# Reading the interface of a minibinder against a nucleotidyltransferase domain

The binder covers a mostly helical face of a nucleotidyltransferase domain-containing protein from a Deltaproteobacteria bacterium. Exposed aromatic side chains fill the middle, with a proline and leucine at one end and acidic residues along the edges. The 80-residue minibinder lays its first two helices across this face.

Target sequence: MIHPSVQNYLSKIKAVLQNNKVRKAYLFGSVCTENFTDKSDIDIIINFQEGLDPLTRGDLWWNVYFSLEYMLKHTIDVLTENSLDNPYLKKELERTMQEIL

Starting binder: DEEYLEASLRLNARKYERAKARGSERGKEKAPPVLVRTAVEAGASPEEVESLLERFADRLGDPEARRFARDALDEFLASQ

Computed backbone of the complex, before any changes:
């Protein structure tokens, strides 16, 4: 499940991601639980299209960050694809992760 | 490529200033790690990464930027 206050923005979130060359994305953490509040971070993992140079990926990452922060009025924690393999996040990802793109 | 690394430095310094202007502590904190990631992906040596973070801190000139740069450097060196 995705908390209703964020679910309502899902189409706009997807548009931001697609406009910034993101090919896959996942929400996880409190935004995917009943414990989500106005003060919670929104945790998102993004995978960019292949073949982008590092400077371009950095700039697109910032565009996603600032666009989502402005849209959602929460602190956004934007993680990259290698976070799917992070053992310190694995249990939370297994419990909460929702593919959105 | 020194020009490429300099462009990355300028990009991330500008994003830090944008985050600072918005009152975004998390955005400020993210600028040095993004600088590190971009540099490493472009083939920067550990010495070049350290130099970039030092120049980032010097360019911004505030204690908070220096702290975030130091934290990012410590994390990077621990991963080597």
């Amino acid at each position: 499940m995705i908390h209703p206050s964020v679910q309502n923005y899902l189409s706009k979130i997807k548009a931001v991601l697609q406009n910034n060359k993101v090919r896959k994305a996942y929400l996880f953490g409190s935004v995917c639980t009943e414990n989500f509040t106005d003060k919670s971070d929104i945790d998102i993992i993004i995978n960019f299209q292949e073949g982008l140079d590092p400077l371009t990926r950095g700039d697109l990452w910032w565009n996603v960050y600032f666009s989502l922060e402005y849209m959602l009025k929460h602190t956004i924690d934007v993680l990259t694809e290698n976070s799917l393999d992070n053992p310190y996040l694995k249990k939370e990802l297994e419990r909460t992760m929702q593919e959105i793109l | 490529d020194e020009e490429y690394l300099e462009a990355s430095l300028r990009l991330n310094a500008r994003k830090y200033e944008r985050a600072k202007a918005r009152g975004s502590e998390r955005g400020k904190e993210k600028a040095p790690p993004v600088l590190v990631r971009t540099a490493v992906e472009a083939g920067a040596s550990p010495e070049e990464v350290e130099s970039l973070l030092e120049r980032f801190a010097d360019r911004l000139g505030d204690p908070e930027a220096r702290r975030f740069a130091r934290d990012a450097l410590d994390e990077f060196l621990a991963s080597q």

Every structure and outcome here comes from computation, with no assay behind it. Each candidate is built from the working design, the best so far, and compared with it. Edits are always to the binder.

## Helix 1 along F66 and L55

The first candidate, R18Q in helix 1, is a far better predicted binder. Arginine and glutamine both rest against the target's F66, so contacts alone don't explain the gain. Possibly a neutral side chain of medium length sits more comfortably beside the ring. R18Q enters the working design.

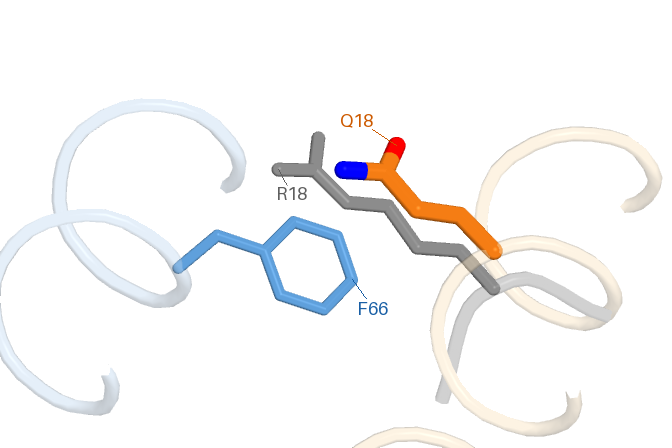
R18Q beside target F66, with the old side chain gray, the new one orange and target residues blue. Dashes in these pictures mark polar contacts in a single prediction; the text counts only contacts that most of the models share.

With L11Y, also in helix 1, computed binding goes down sharply. Leucine lies against target L55 and D59, while the tyrosine variant cannot be placed reliably. The larger ring may not fit between the helices.

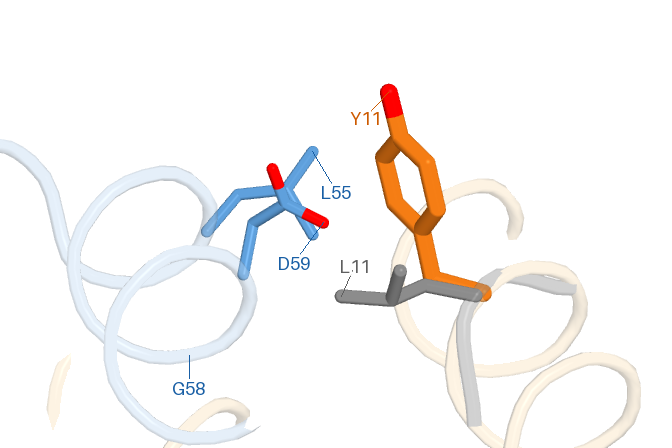
L11Y with target L55, G58 and D59.

## Helix 2 and its neighbors

R26V and A42F, at opposite ends of helix 2, together underperform badly in silico. Valine keeps arginine's contact with target T75 but loses the salt bridge to target D41. Phenylalanine meets target P54 and L55, where alanine only grazes P54, and the binder's Y4 loses its hold on target D53 and L55. Either edit could be responsible.

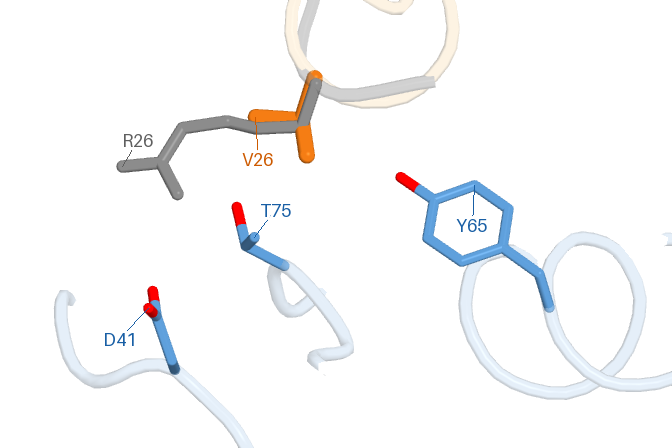
R26V with target D41, Y65 and T75.

Predicted affinity is about unchanged by A7Q with R37W. In helix 1, glutamine sits more fully against target L55. In helix 2, tryptophan extends arginine's contact with target W61 to R57 and G58. However, the binder's T38 leaves target P54 and L55, so gains and losses may cancel. Neither edit is kept.

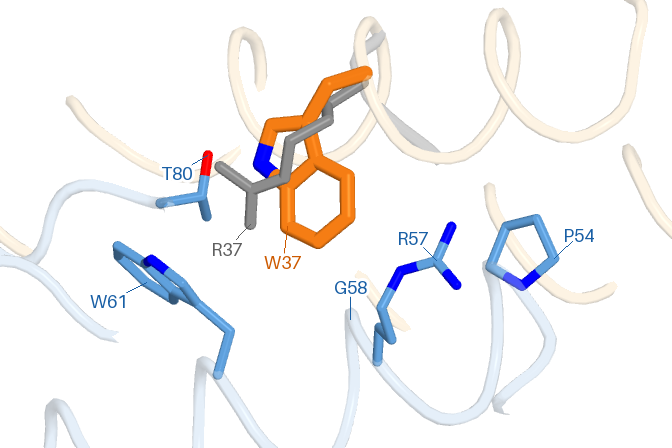
R37W with target P54, R57, G58, W61 and T80.

The candidate carrying S8A and E25R outperforms the working design in silico. Position 8 only brushes target L55 before and after, and position 25 has no lasting target contact, so the interface offers no explanation. Alanine's preference for helices or the more positive charge near an acidic surface might help. Both edits carry forward.

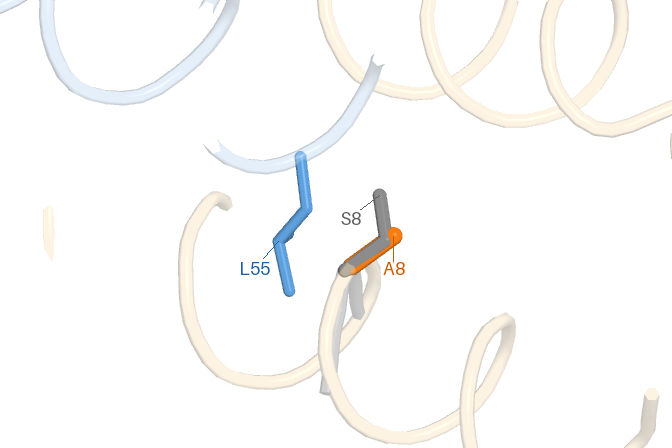
S8A next to target L55.

Pairing K15L in helix 1 with R26N gives a much poorer predicted binder. Leucine retains lysine's contact with target W62 but loses F66 and the D59 salt bridge. Asparagine hydrogen-bonds to target Y65 and the I76 backbone, yet gives up the salt bridge to target D41. The new bonds apparently do not make up for the combined losses.

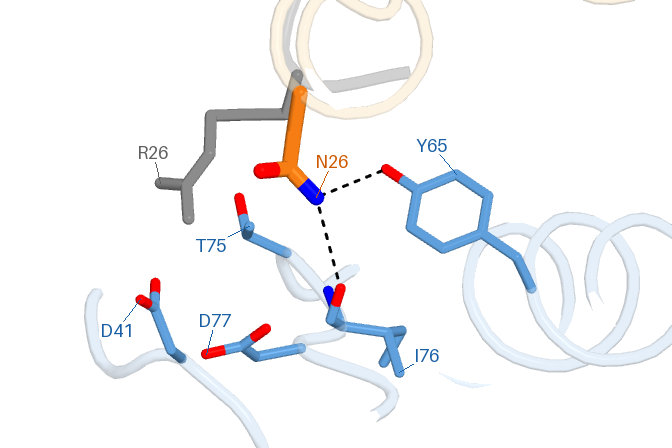
R26N with target D41, Y65, T75, I76 and D77.

Computed binding goes up with K28M and K30S in helix 2. Position 28 stays clear of the target. Lysine 30 touches target W61, W62 and Y65 and pairs with D77, whereas serine touches only W61. The binder's S24 and R26 gain contacts with target Y65, while its K15 loses the D59 salt bridge. A smaller residue at 30 may let its neighbors settle closer, though neither edit is tested alone. Both join the working design.

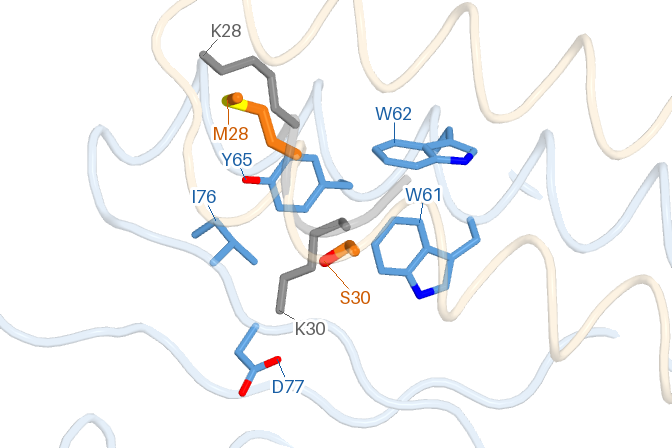
K30S and K28M with target W61, W62, Y65, I76 and D77.

## The stretch from P54 to F66

Predicted affinity decreases steeply with K15R and T38F. Arginine restores the salt bridge to target D59 and adds contacts with N63 and F66. Phenylalanine, in helix 2, keeps threonine's contacts with target P54 and L55 and reaches G58. Meanwhile the binder's Y4 loses its hydrogen bonds and L11 leaves target L55. Extra bulk may push helix 1 aside, so local gains can come at a cost elsewhere.

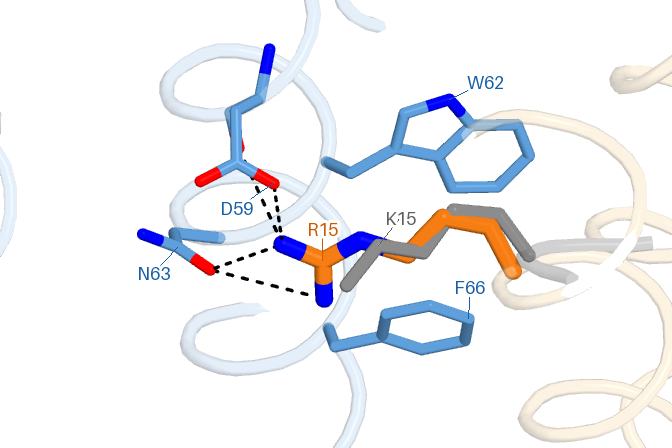
K15R with target D59, W62, N63 and F66.

K15D plus E41D makes a far poorer predicted binder, with no dependable pose. In the working design, K15 lies on target W62, and E41 in helix 2 touches target P54, pairs with R57 and hydrogen-bonds to N82. Aspartate at 15 could repel target D59, and at 41 it may be too short to reach its partners.

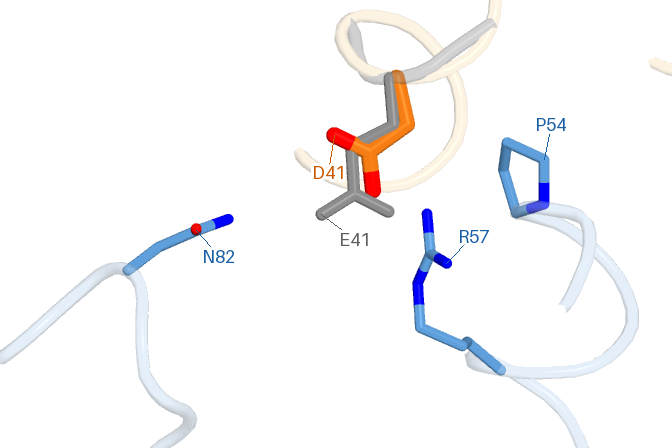
E41D, overlaid on the earlier pose, with target P54, R57 and N82.

Combining Q18M and T38L sends computed binding far down. Glutamine meets target F66 and threonine meets P54 and L55, but the variant's placement is uncertain. Both replacements are more hydrophobic, which evidently is not enough here, though their effects cannot be separated.

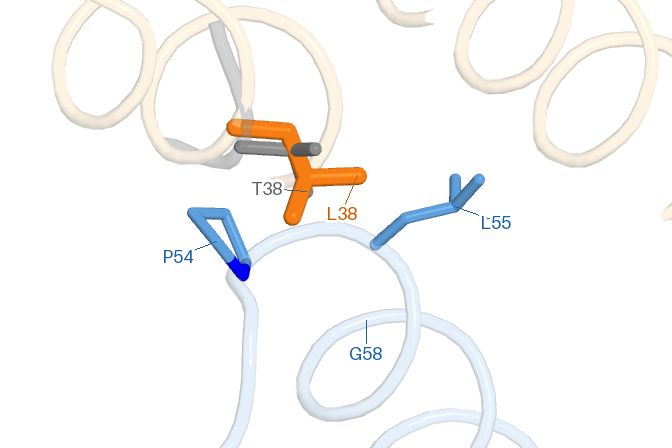
T38L, overlaid on the earlier pose, with target P54, L55 and G58.

## Around the aromatic center

A31F, in helix 2, underperforms heavily in silico. Alanine sits directly against target W62, and with phenylalanine no reliable complex emerges. The likely reading is that the tryptophan leaves room only for something small.

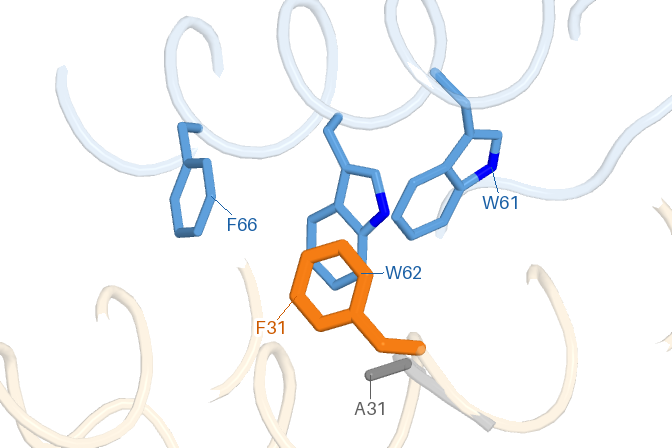
A31F, overlaid on the earlier pose, with target W61, W62 and F66.

For N12M with V34Y, predicted affinity decreases greatly. Asparagine in helix 1 hydrogen-bonds to target W62, and valine in helix 2 nestles against W61 and W62. The variant has no trustworthy pose. Methionine cannot make the same bond, and tyrosine may crowd the rings.

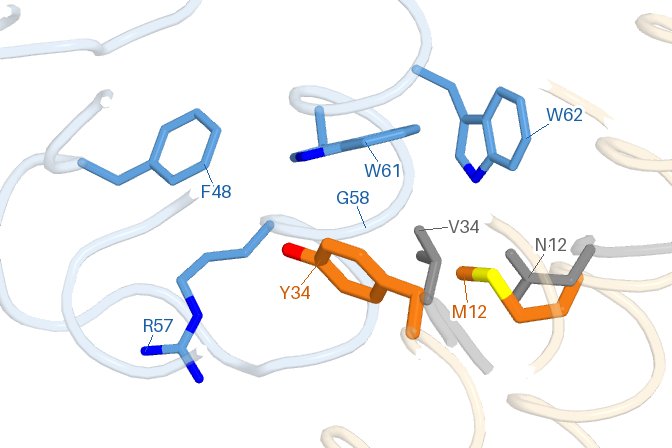
V34Y and N12M with target F48, R57, G58, W61 and W62.

Q18S on its own is a much poorer predicted binder. Glutamine's contact with target F66 gives way to an uncertain placement. Serine is neutral too, so removing arginine's charge cannot be the whole story at 18, and length probably matters as well.

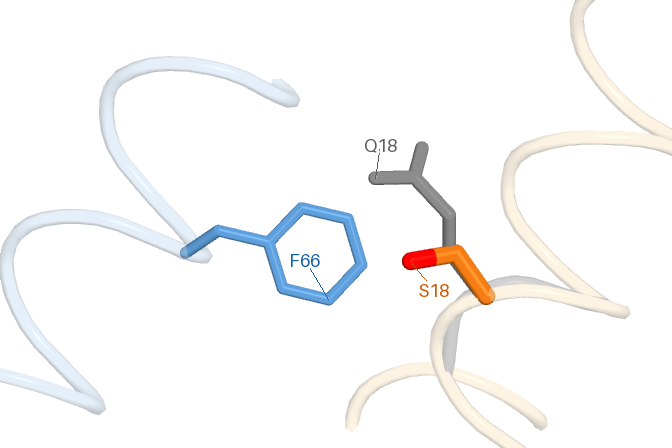
Q18S, overlaid on the earlier pose, with target F66.

Computed binding goes down a long way with V34T and A42Y, and no pose is convincing. Threonine puts a hydroxyl where valine meets target W61 and W62, while tyrosine adds bulk where alanine skims target P54. Either could be unwelcome.

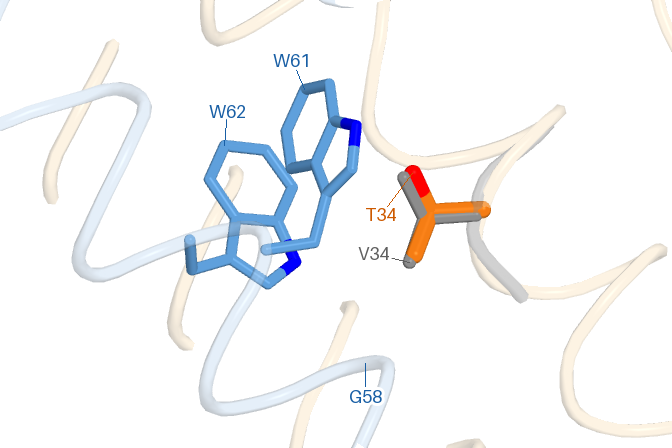
V34T, overlaid on the earlier pose, with target G58, W61 and W62.

## The acidic edge and the helix 1 face

R26L underperforms by a wide margin in silico. Arginine now forms salt bridges with target D41 and D77 while lying against Y65 and T75. Leucine keeps the Y65 and T75 contacts but neither bridge. This single edit points to the charge as important, consistent with the earlier valine and asparagine candidates.

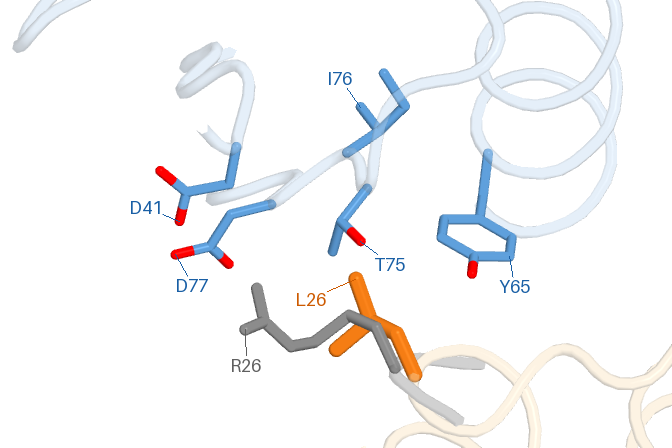
R26L with target D41, Y65, T75, I76 and D77.

With N12I and K15I, predicted affinity decreases sharply. Both original residues engage target W62, but the binder now adopts a different pose. Isoleucine 12 meets target L79 and L84, and isoleucine 15 meets target F28, L84, L89, E92 and L93. A greasier helix face may have lost its preference for the original site.

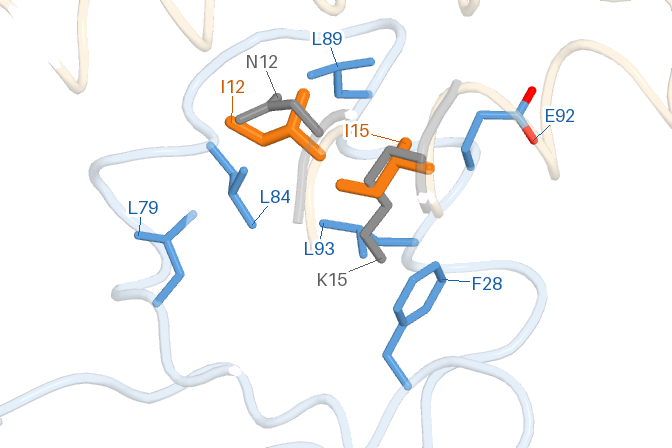
K15I and N12I, with the old binder overlaid on the new pose, near target F28, L79, L84, L89, E92 and L93.

The A7R and V34T candidate is a far poorer predicted binder and cannot be docked with confidence. Arginine replaces an alanine that just reaches target L55, and threonine again replaces the valine against target W61 and W62. The repeat casts suspicion on V34T, though it never appears alone.

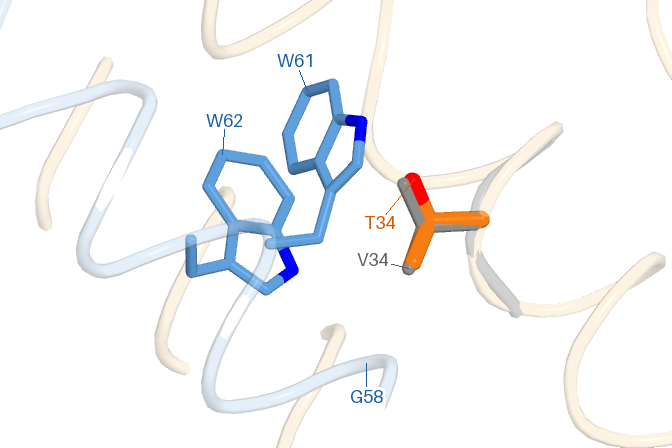
V34T, overlaid on the earlier pose, with target G58, W61 and W62.

R22Q together with R26D drives computed binding far down and leaves the pose unresolved. R22, at the end of helix 1, lies against target F66 in the working design. Aspartate at 26 would face target D41 and D77, plausibly turning attraction into repulsion.

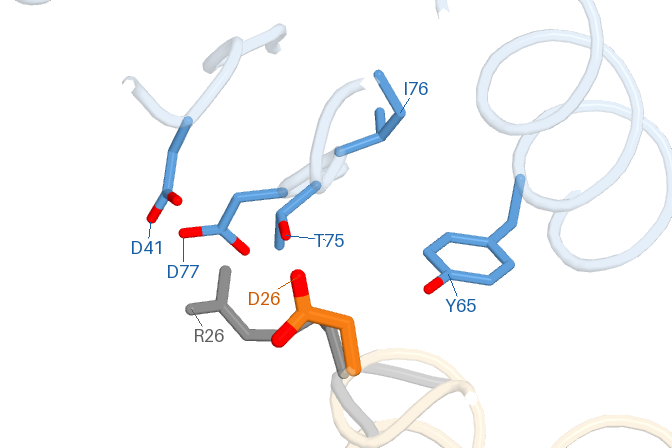
R26D, overlaid on the earlier pose, with target D41, Y65, T75, I76 and D77.

Y4L with K15P, both in helix 1, underperforms in silico. Leucine still touches target L55 but loses tyrosine's P54 contact and its hydrogen bonds to D53 and the L55 backbone. Proline touches target W62 and F66 but tends to disrupt helices. Contacts gained by the binder's A7, L11 and A42 apparently do not compensate.

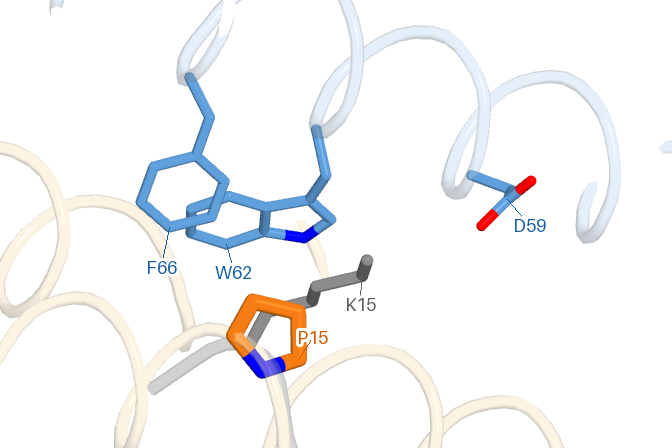
K15P with target D59, W62 and F66.

## The whole interface

The best design carries S8A, R18Q, E25R, K28M and K30S. It is a far better predicted binder than the start, and its interface is modelled with confidence.

Final binder: DEEYLEAALRLNARKYEQAKARGSRRGMESAPPVLVRTAVEAGASPEEVESLLERFADRLGDPEARRFARDALDEFLASQ

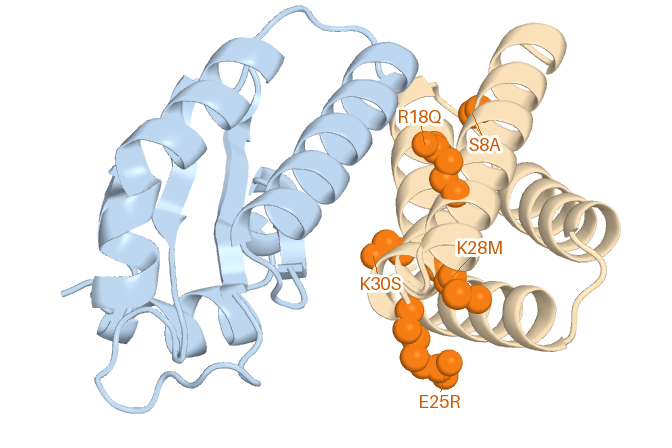
The final complex, with the target pale blue, the binder pale orange and side chains that differ from the start as orange spheres.

The predictions favor compact binder side chains over the target's W61 and W62: alanine at 31, valine at 34 and perhaps serine at 30, with N12 supplying a hydrogen bond and K15 lying alongside. Against target F66, glutamine at 18 is preferred to arginine or serine. The clearest charge preference is arginine at binder position 26, facing target D41 and D77.

At the target's P54 and L55 end, the predictions favor keeping the binder's Y4 with its hydrogen bonds, L11, a modest T38, and E41 reaching target R57 and N82, though only L11 is tested alone. They disfavor large rings at 11 and 31 and, less certainly, at 34, 38 and 42. Also best avoided are acids facing the target's aspartates and swaps of polar interface residues for hydrophobic ones. Additional contacts alone do not make a better predicted binder on this surface.